# Designing a minibinder against MinC

The target is the septum formation inhibitor MinC from Pseudomonadota, possibly just one domain of it.

Target sequence: MESARAAGLAAAPDAPPARAEAPAAEVREVVREVVHEVEVVREVPVAGPGTVVVDKPLRSGQQVYARGADLVVMAVVSFGAEVIADGNIHVYAPLRGRAIAGARGNTEARIFSTCLEPQLVSIAGIYRTTETELPDNVRGKPAQVRLDGEKLLFEPLA

Starting binder: DKKKKKKKKEKRELEKAVKQLQKKVKKLKKKRKKLKKKDDESIDFMIKSLENMLKQFPKELKAGKLSPKTLRELFQFIYRRYQRLADEINQ

Here is the predicted structure of the unmutated complex.
């Protein structure tokens, strides 16, 4: 006779699928994180393409393409390896190979890495090789790459 | 010397390859236009993206600031983008 209600001794969190509280799932944690944005999560009713997660290191000659999706890489992207996504790319490890975000034209896509040392980065067809050194505040450090007009910006995360 | 001659030859080969690829992209663009009724703006963005890459690459060749290895890798990168686009259009 006990219902799932009994499990929520504290106030039931995101019980209804309403917009008032963090939507199910996945996003319930936004509420927990005290949403760095002021209030409850403002949900956009857009079906996301999903996220491809790669847990293994990528070696020279290997390639991963997250078609229609974001890509999260949890291991080293070595020199000569290539990671591609139609959406964003996150590399929580050294990014030493090539990263191509927004591969089908999304100019809002970004590339994030905890250690940015790439051979090449590209967003929506605008590319830059790093044979010319990156600034010291981003090279080998947590950084992001984003597109501003036709120029790639390299910015530290912290 | 031997290195200078090799570098000059590689540059000429890349210039030819770029021109051929530009023709291939122009062909894809025309094919895309004939398929007007297809409603996929991402293909149009991919074509524009390739055109931007092929506009940038000859400038890199002329500037002479990148090593021949880097230039080859860049061309291969651009060519792979073309192959993916061609596959999308041709099915």

None of these binders was made or tested, so every structure and outcome here is computed rather than measured.

## The binder's loop and helix 2

What does S67N do in the loop between the binder's helices 2 and 3?

Prediction: Binding is about unchanged. Ser67 hydrogen-bonds to the target's Glu131 through both backbone and side chain. Asn67, also small and polar, still hydrogen-bonds to it, though the backbone bond goes and the pose shifts. The starting design remains the running best.

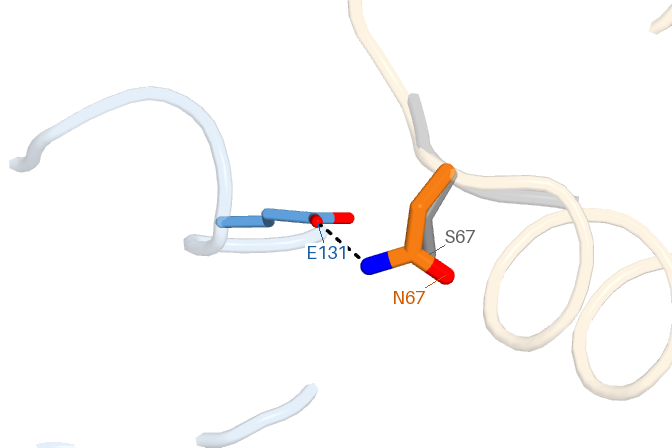
S67N beside target Glu131, with the old binder laid onto the new pose, the old side chain gray, the new one orange and target residues blue. Only one of the repeated predictions is pictured each time, with dashes for its possible hydrogen bonds; the text goes by what most predictions agree on, which may be fewer bonds.

How does the binder fare with N52K+F57L, both in helix 2?

Prediction: It is a far better predicted binder and becomes the running best. Asn52 only grazes target Ile126, whereas the long, positive Lys52 forms a salt bridge with target Glu150. Phe57 brushes target Tyr127, and Leu57 makes no lasting contact. The binder's Phe45 also gains packing on target Ala124. The salt bridge may help, but neither mutation is tried alone.

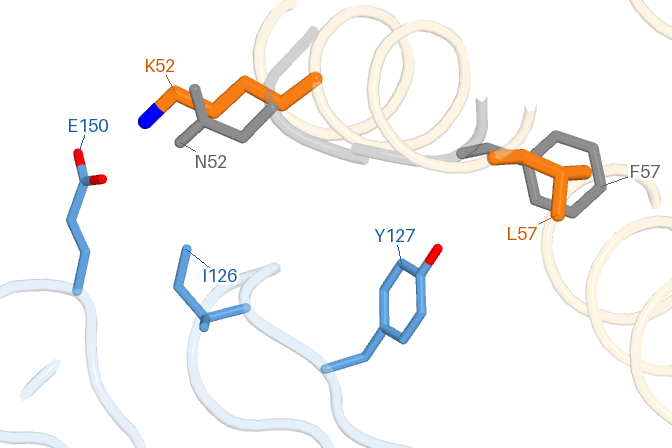
N52K+F57L with target Ile126, Tyr127 and Glu150.

What happens with F45G, earlier in helix 2?

Prediction: Predicted binding is far stronger, and Gly45 is carried forward. Phe45 lies against target Arg104, Gly105 and Ala124, while glycine hardly reaches this surface. The binder's Ser49 gains a hydrogen bond to the Ala124 backbone, and Lys52 trades its salt bridge for packing on target Gly125 and Ile126. Binder Ser42 loses its packing on Arg104, and binder Arg84 its bond to target Gln63. Glycine usually destabilizes helices, but removing the ring may let this one settle better against the target's loops.

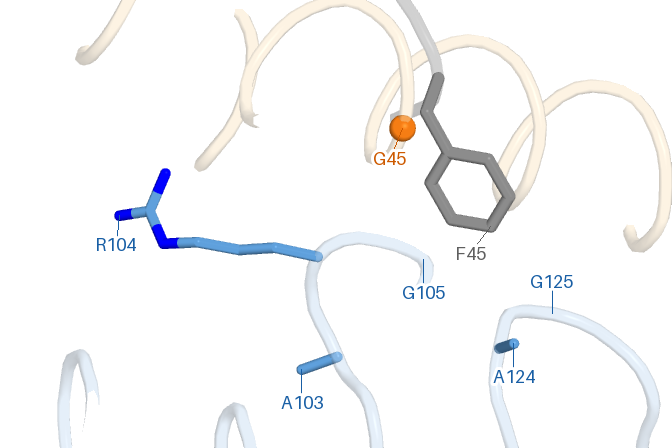
F45G with target Arg104, Gly105 and Ala124.

## The target's loops at Arg104 and Gly125

Where does S49H+S67R, in helix 2 and the following loop, leave the design?

Prediction: The result is a far poorer predicted binder, and both mutations are dropped. His49 replaces serine's bond to target Ala124 with one to the Gly125 backbone, and presses on Ala103, Ala124 and Gly125. The binder's Arg67 keeps the backbone bond to target Glu131 and adds packing and a salt bridge. These contacts look favorable and do not explain the loss, though histidine may be too bulky here.

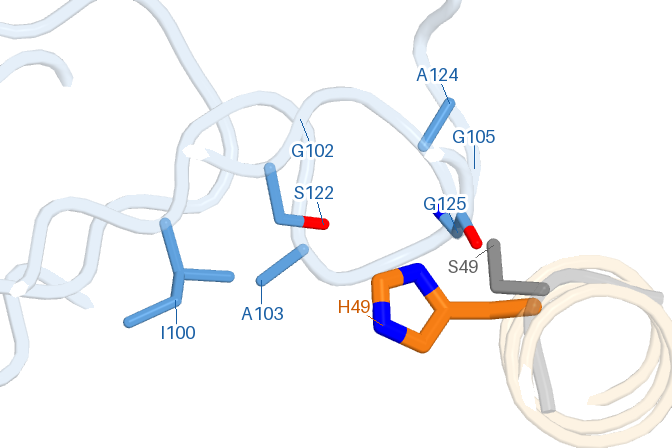
S49H with target Ala103, Ala124 and Gly125.

What about S49V+R81H, in helices 2 and 3?

Prediction: Predicted binding is stronger, giving a new running best. Val49 gives up serine's hydrogen bond and nestles against target Arg104, Ala124 and Gly125. Arg81 skims target Ile84 and Ala103, and His81 skims only Ala103. The binder's Phe77 gains packing on target Tyr127, and its Arg84 is no longer near the like-charged target Arg67. A compact nonpolar side chain plausibly suits the small alanine and glycine, though either mutation could be responsible.

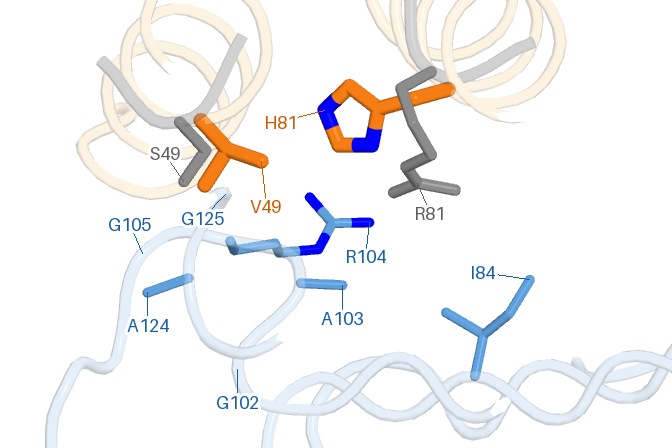
S49V+R81H with target Ile84, Ala103, Arg104, Ala124 and Gly125.

How does helix 2 respond to G45M+L57M?

Prediction: Predicted binding is far weaker, so the pair is discarded. Met45 rests on target Gly105, which glycine scarcely reaches. Leu57 by now has a backbone hydrogen bond to target Tyr127; Met57 keeps it, and the binder's Met53 gains one too. Renewed bulk at 45 is the likelier cause, given the phenylalanine result, but L57M may contribute.

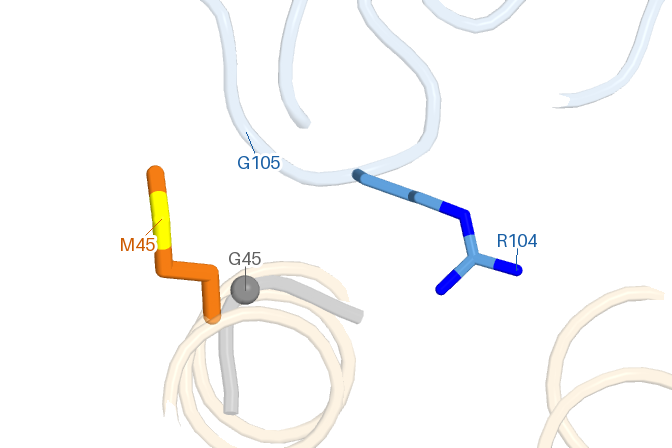
G45M with target Arg104 and Gly105.

What is the effect of M46I, next door in helix 2?

Prediction: This is a poorer predicted binder, and Met46 stays. Both side chains pack on target Arg104, and the binder's His81 even gains a hydrogen bond to the target's Ala103 backbone. The contacts leave the decline unexplained. Flexible methionine may simply fit along arginine better than branched isoleucine does.

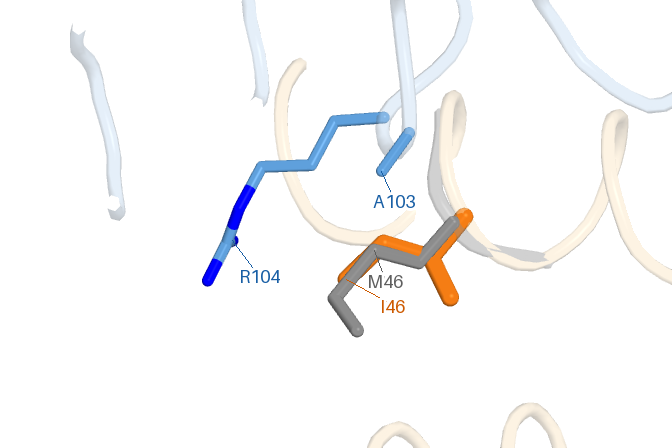
M46I with target Ala103 and Arg104.

## The binder's tail and the surface around Tyr127

What does Q91I do at the binder's C-terminus?

Prediction: Predicted binding holds about level. Neither the polar glutamine nor the nonpolar isoleucine stays in touch with the target, which probably explains the indifference. Gln91 is retained.

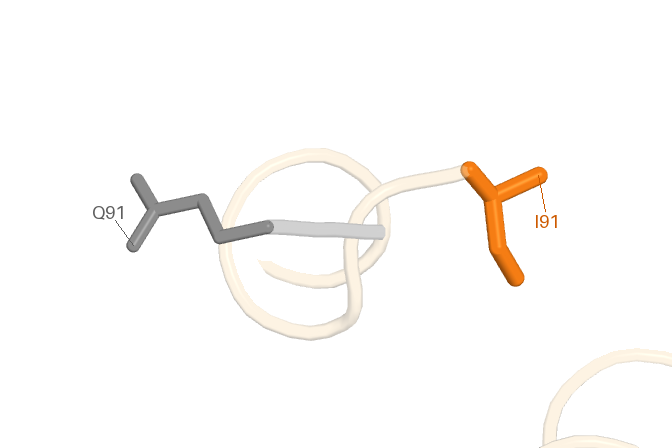
Q91I, with the old binder laid onto the new pose and no target residue close enough to draw.

How does E73D+F77M play out in helix 3?

Prediction: The design is neither a better nor a poorer predicted binder, and the running best stands. Neither acid at 73 has a steady target contact. Phe77 covers target Ile100, Leu120 and Tyr127, while Met77 loses Tyr127 but keeps the others. This greasy patch on the target's strands seems to accept either large hydrophobic side chain.

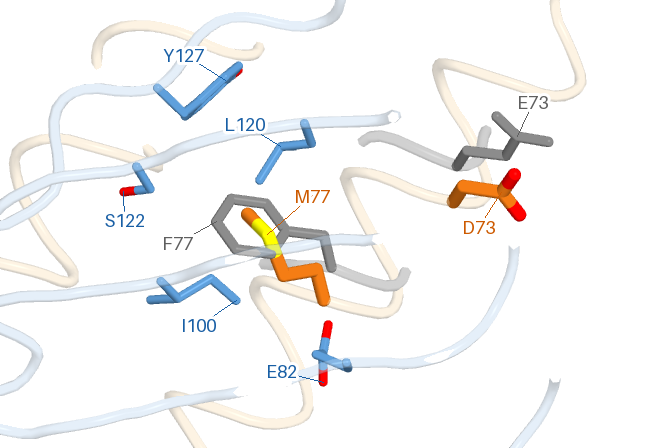
E73D+F77M with target Ile100, Leu120 and Tyr127.

What follows from G45S+M53V in helix 2?

Prediction: Predicted binding is far weaker, and the pair is rejected. The complex cannot be modelled reliably, so the new contacts are unknown. In the running best, Gly45 sits lightly by target Arg104 and Gly105, and Met53 lies across target Gly125 and Tyr127. Serine may crowd its site, valine may be too short, or both.

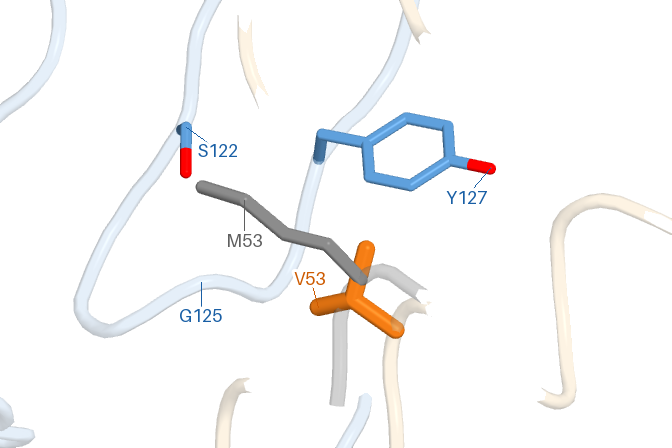
M53V with target Ser122, Gly125 and Tyr127.

And L57G, later in the same helix?

Prediction: It makes a far poorer predicted binder, so Leu57 remains. The backbone hydrogen bond to target Tyr127 survives, but the binder's Leu74 loses its packing on target Thr129. Since leucine binds through its backbone, its side chain may serve to support the binder's own fold, which flexible glycine would loosen.

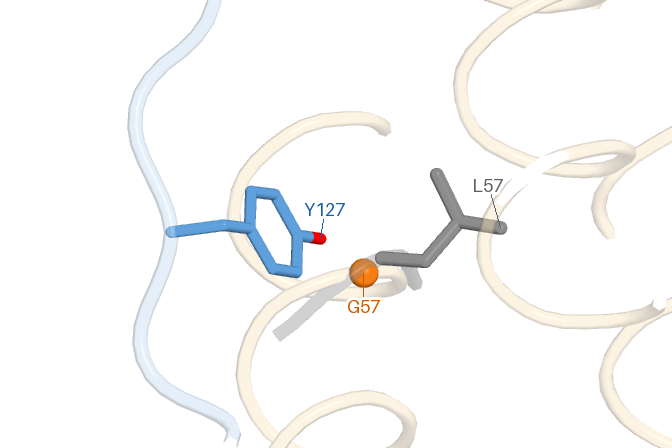
L57G with target Tyr127.

What comes of K11I+E73D+L74V, in helices 1 and 3?

Prediction: Predicted binding is stronger, and all three join the running best. Positions 11 and 73 have no steady target contact before or after. Leu74 packs on target Tyr127 and Thr129, and the shorter Val74 only on Tyr127. No new contact accounts for the gain. Valine might fit more comfortably, but the credit cannot be assigned.

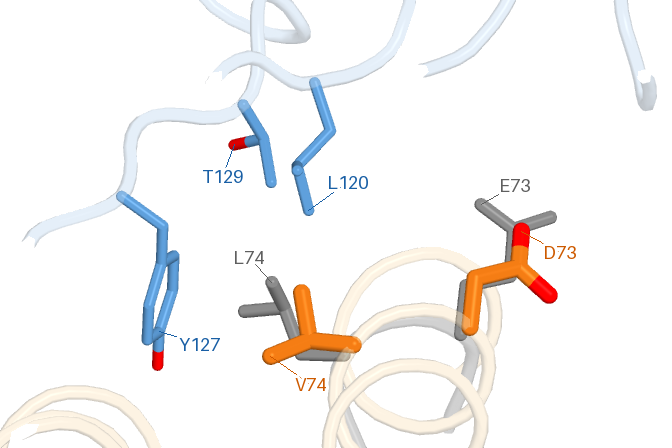
L74V and E73D with target Leu120, Tyr127 and Thr129.

## Helices 2 and 3 along the interface

What does K59G do in helix 2?

Prediction: There is little change in predicted binding, and Lys59 is kept. Neither residue holds a contact with the target. Glycine is tolerated here, unlike at 57, perhaps because this side chain has little structural role.

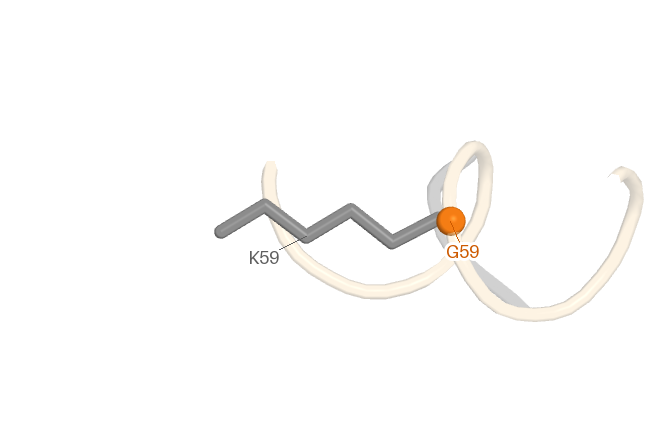
K59G, with no target residue close enough to draw.

How does G45D+K52L+E60I, all in helix 2, compare?

Prediction: The variant is a poorer predicted binder and is set aside. Asp45 only grazes target Arg104, forming no salt bridge. Leu52 keeps lysine's packing on target Gly125 and adds Ile126. Ile60 still packs on target Tyr127 but cannot make glutamate's hydrogen bond to it.

On the binder, Gln56 and Leu57 also lose bonds to Tyr127, and Val49 slips off Gly125. In exchange, Met53 bonds to Tyr127, Ile78 packs on it, and Gln56 bonds to the Gly125 backbone. This reshuffling may be costly, but no single mutation can be blamed.

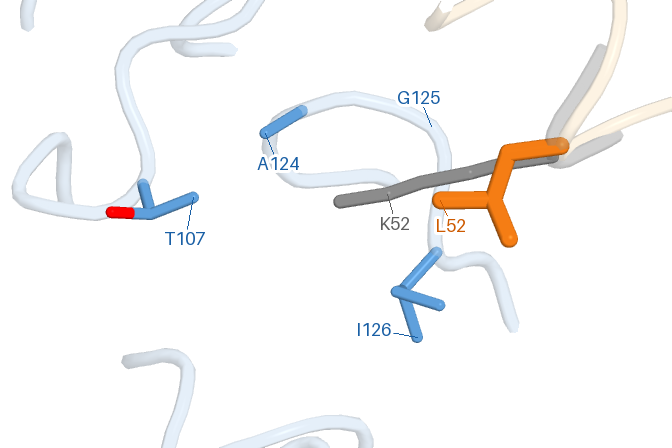
K52L with target Gly125 and Ile126.

What does F77M+Y79E do in helix 3?

Prediction: Predicted binding stays about the same, as does the running best. Met77 keeps phenylalanine's packing on target Ile100 and Leu120 but loses Ser122 and Tyr127. Position 79 has no lasting target contact as tyrosine or glutamate. Again, covering the hydrophobic patch appears to matter more than having a ring.

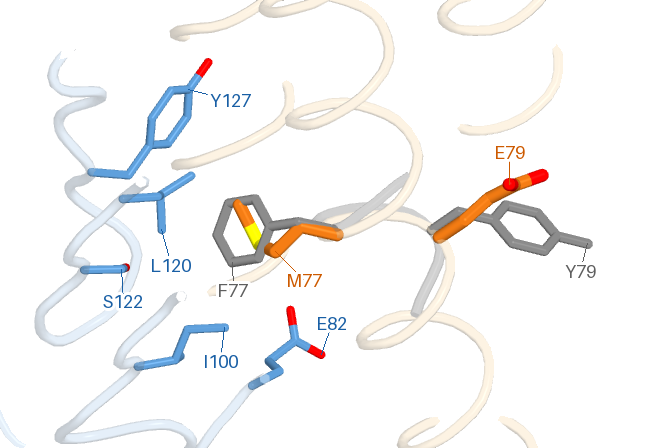
F77M+Y79E with target Ile100, Leu120, Ser122 and Tyr127.

How does the design fare with Q56E+E88D, in helices 2 and 3?

Prediction: Predicted binding is weaker, and neither mutation is kept. Glu56 still packs on target Tyr127, but lacks the amide hydrogen with which glutamine can bond to that residue's backbone. Asp88, though shorter than glutamate, retains the salt bridges to target Arg67 and Arg104. The lost hydrogen bond is the more visible explanation, although the two effects are not separated.

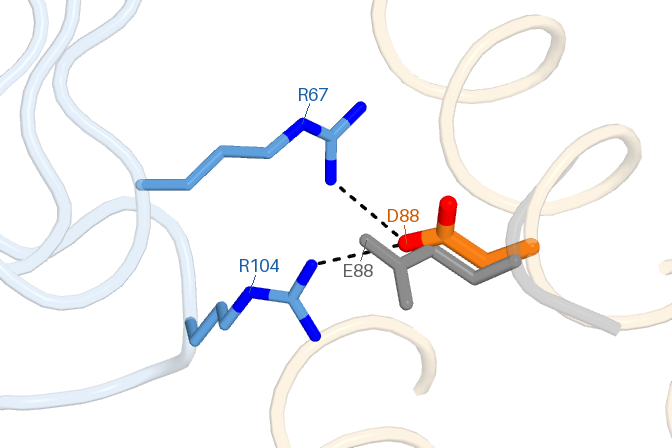
E88D with target Arg67 and Arg104.

## What MinC wants from a binder

The best design carries K11I+N52K+F57L+F45G+S49V+E73D+L74V+R81H. It is a far better predicted binder than the start, with a confidently modelled interface.

Final binder: DKKKKKKKKEIRELEKAVKQLQKKVKKLKKKRKKLKKKDDESIDGMIKVLEKMLKQLPKELKAGKLSPKTLRDVFQFIYRHYQRLADEINQ

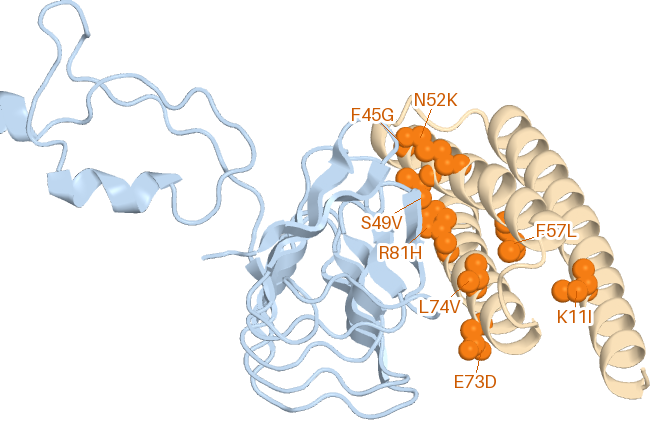
The final complex, with the target pale blue, the binder pale orange and side chains that differ from the start as orange spheres.

Against the target's loops at Arg104 and Gly125, the predictions favor glycine at binder position 45, methionine at 46 and, less certainly, a compact nonpolar residue at 49. Lys52 packs alongside, on target Gly125.

Target Tyr127 is the hub. The favored design surrounds it with hydrophobic Met53, Val74 and Phe77, and with hydrogen bonds from Gln56, Glu60 and the Leu57 backbone. Position 77 also covers target Ile100 and Leu120, where phenylalanine or methionine serves.

Polar contacts complete the modelled interface, though most are not varied alone. Binder Ser42 bonds to target Arg104, and binder Ser67 and Thr70 to target Glu131. Binder Arg80 pairs with target Glu82, and binder Glu88 with target Arg67 and Arg104.

The predictions argue against bulk at 45, isoleucine at 46 and glycine at 57. More tentatively, since these changes come in combinations, they disfavor histidine at 49, shortening Met53, and giving up the hydrogen bonds to Tyr127.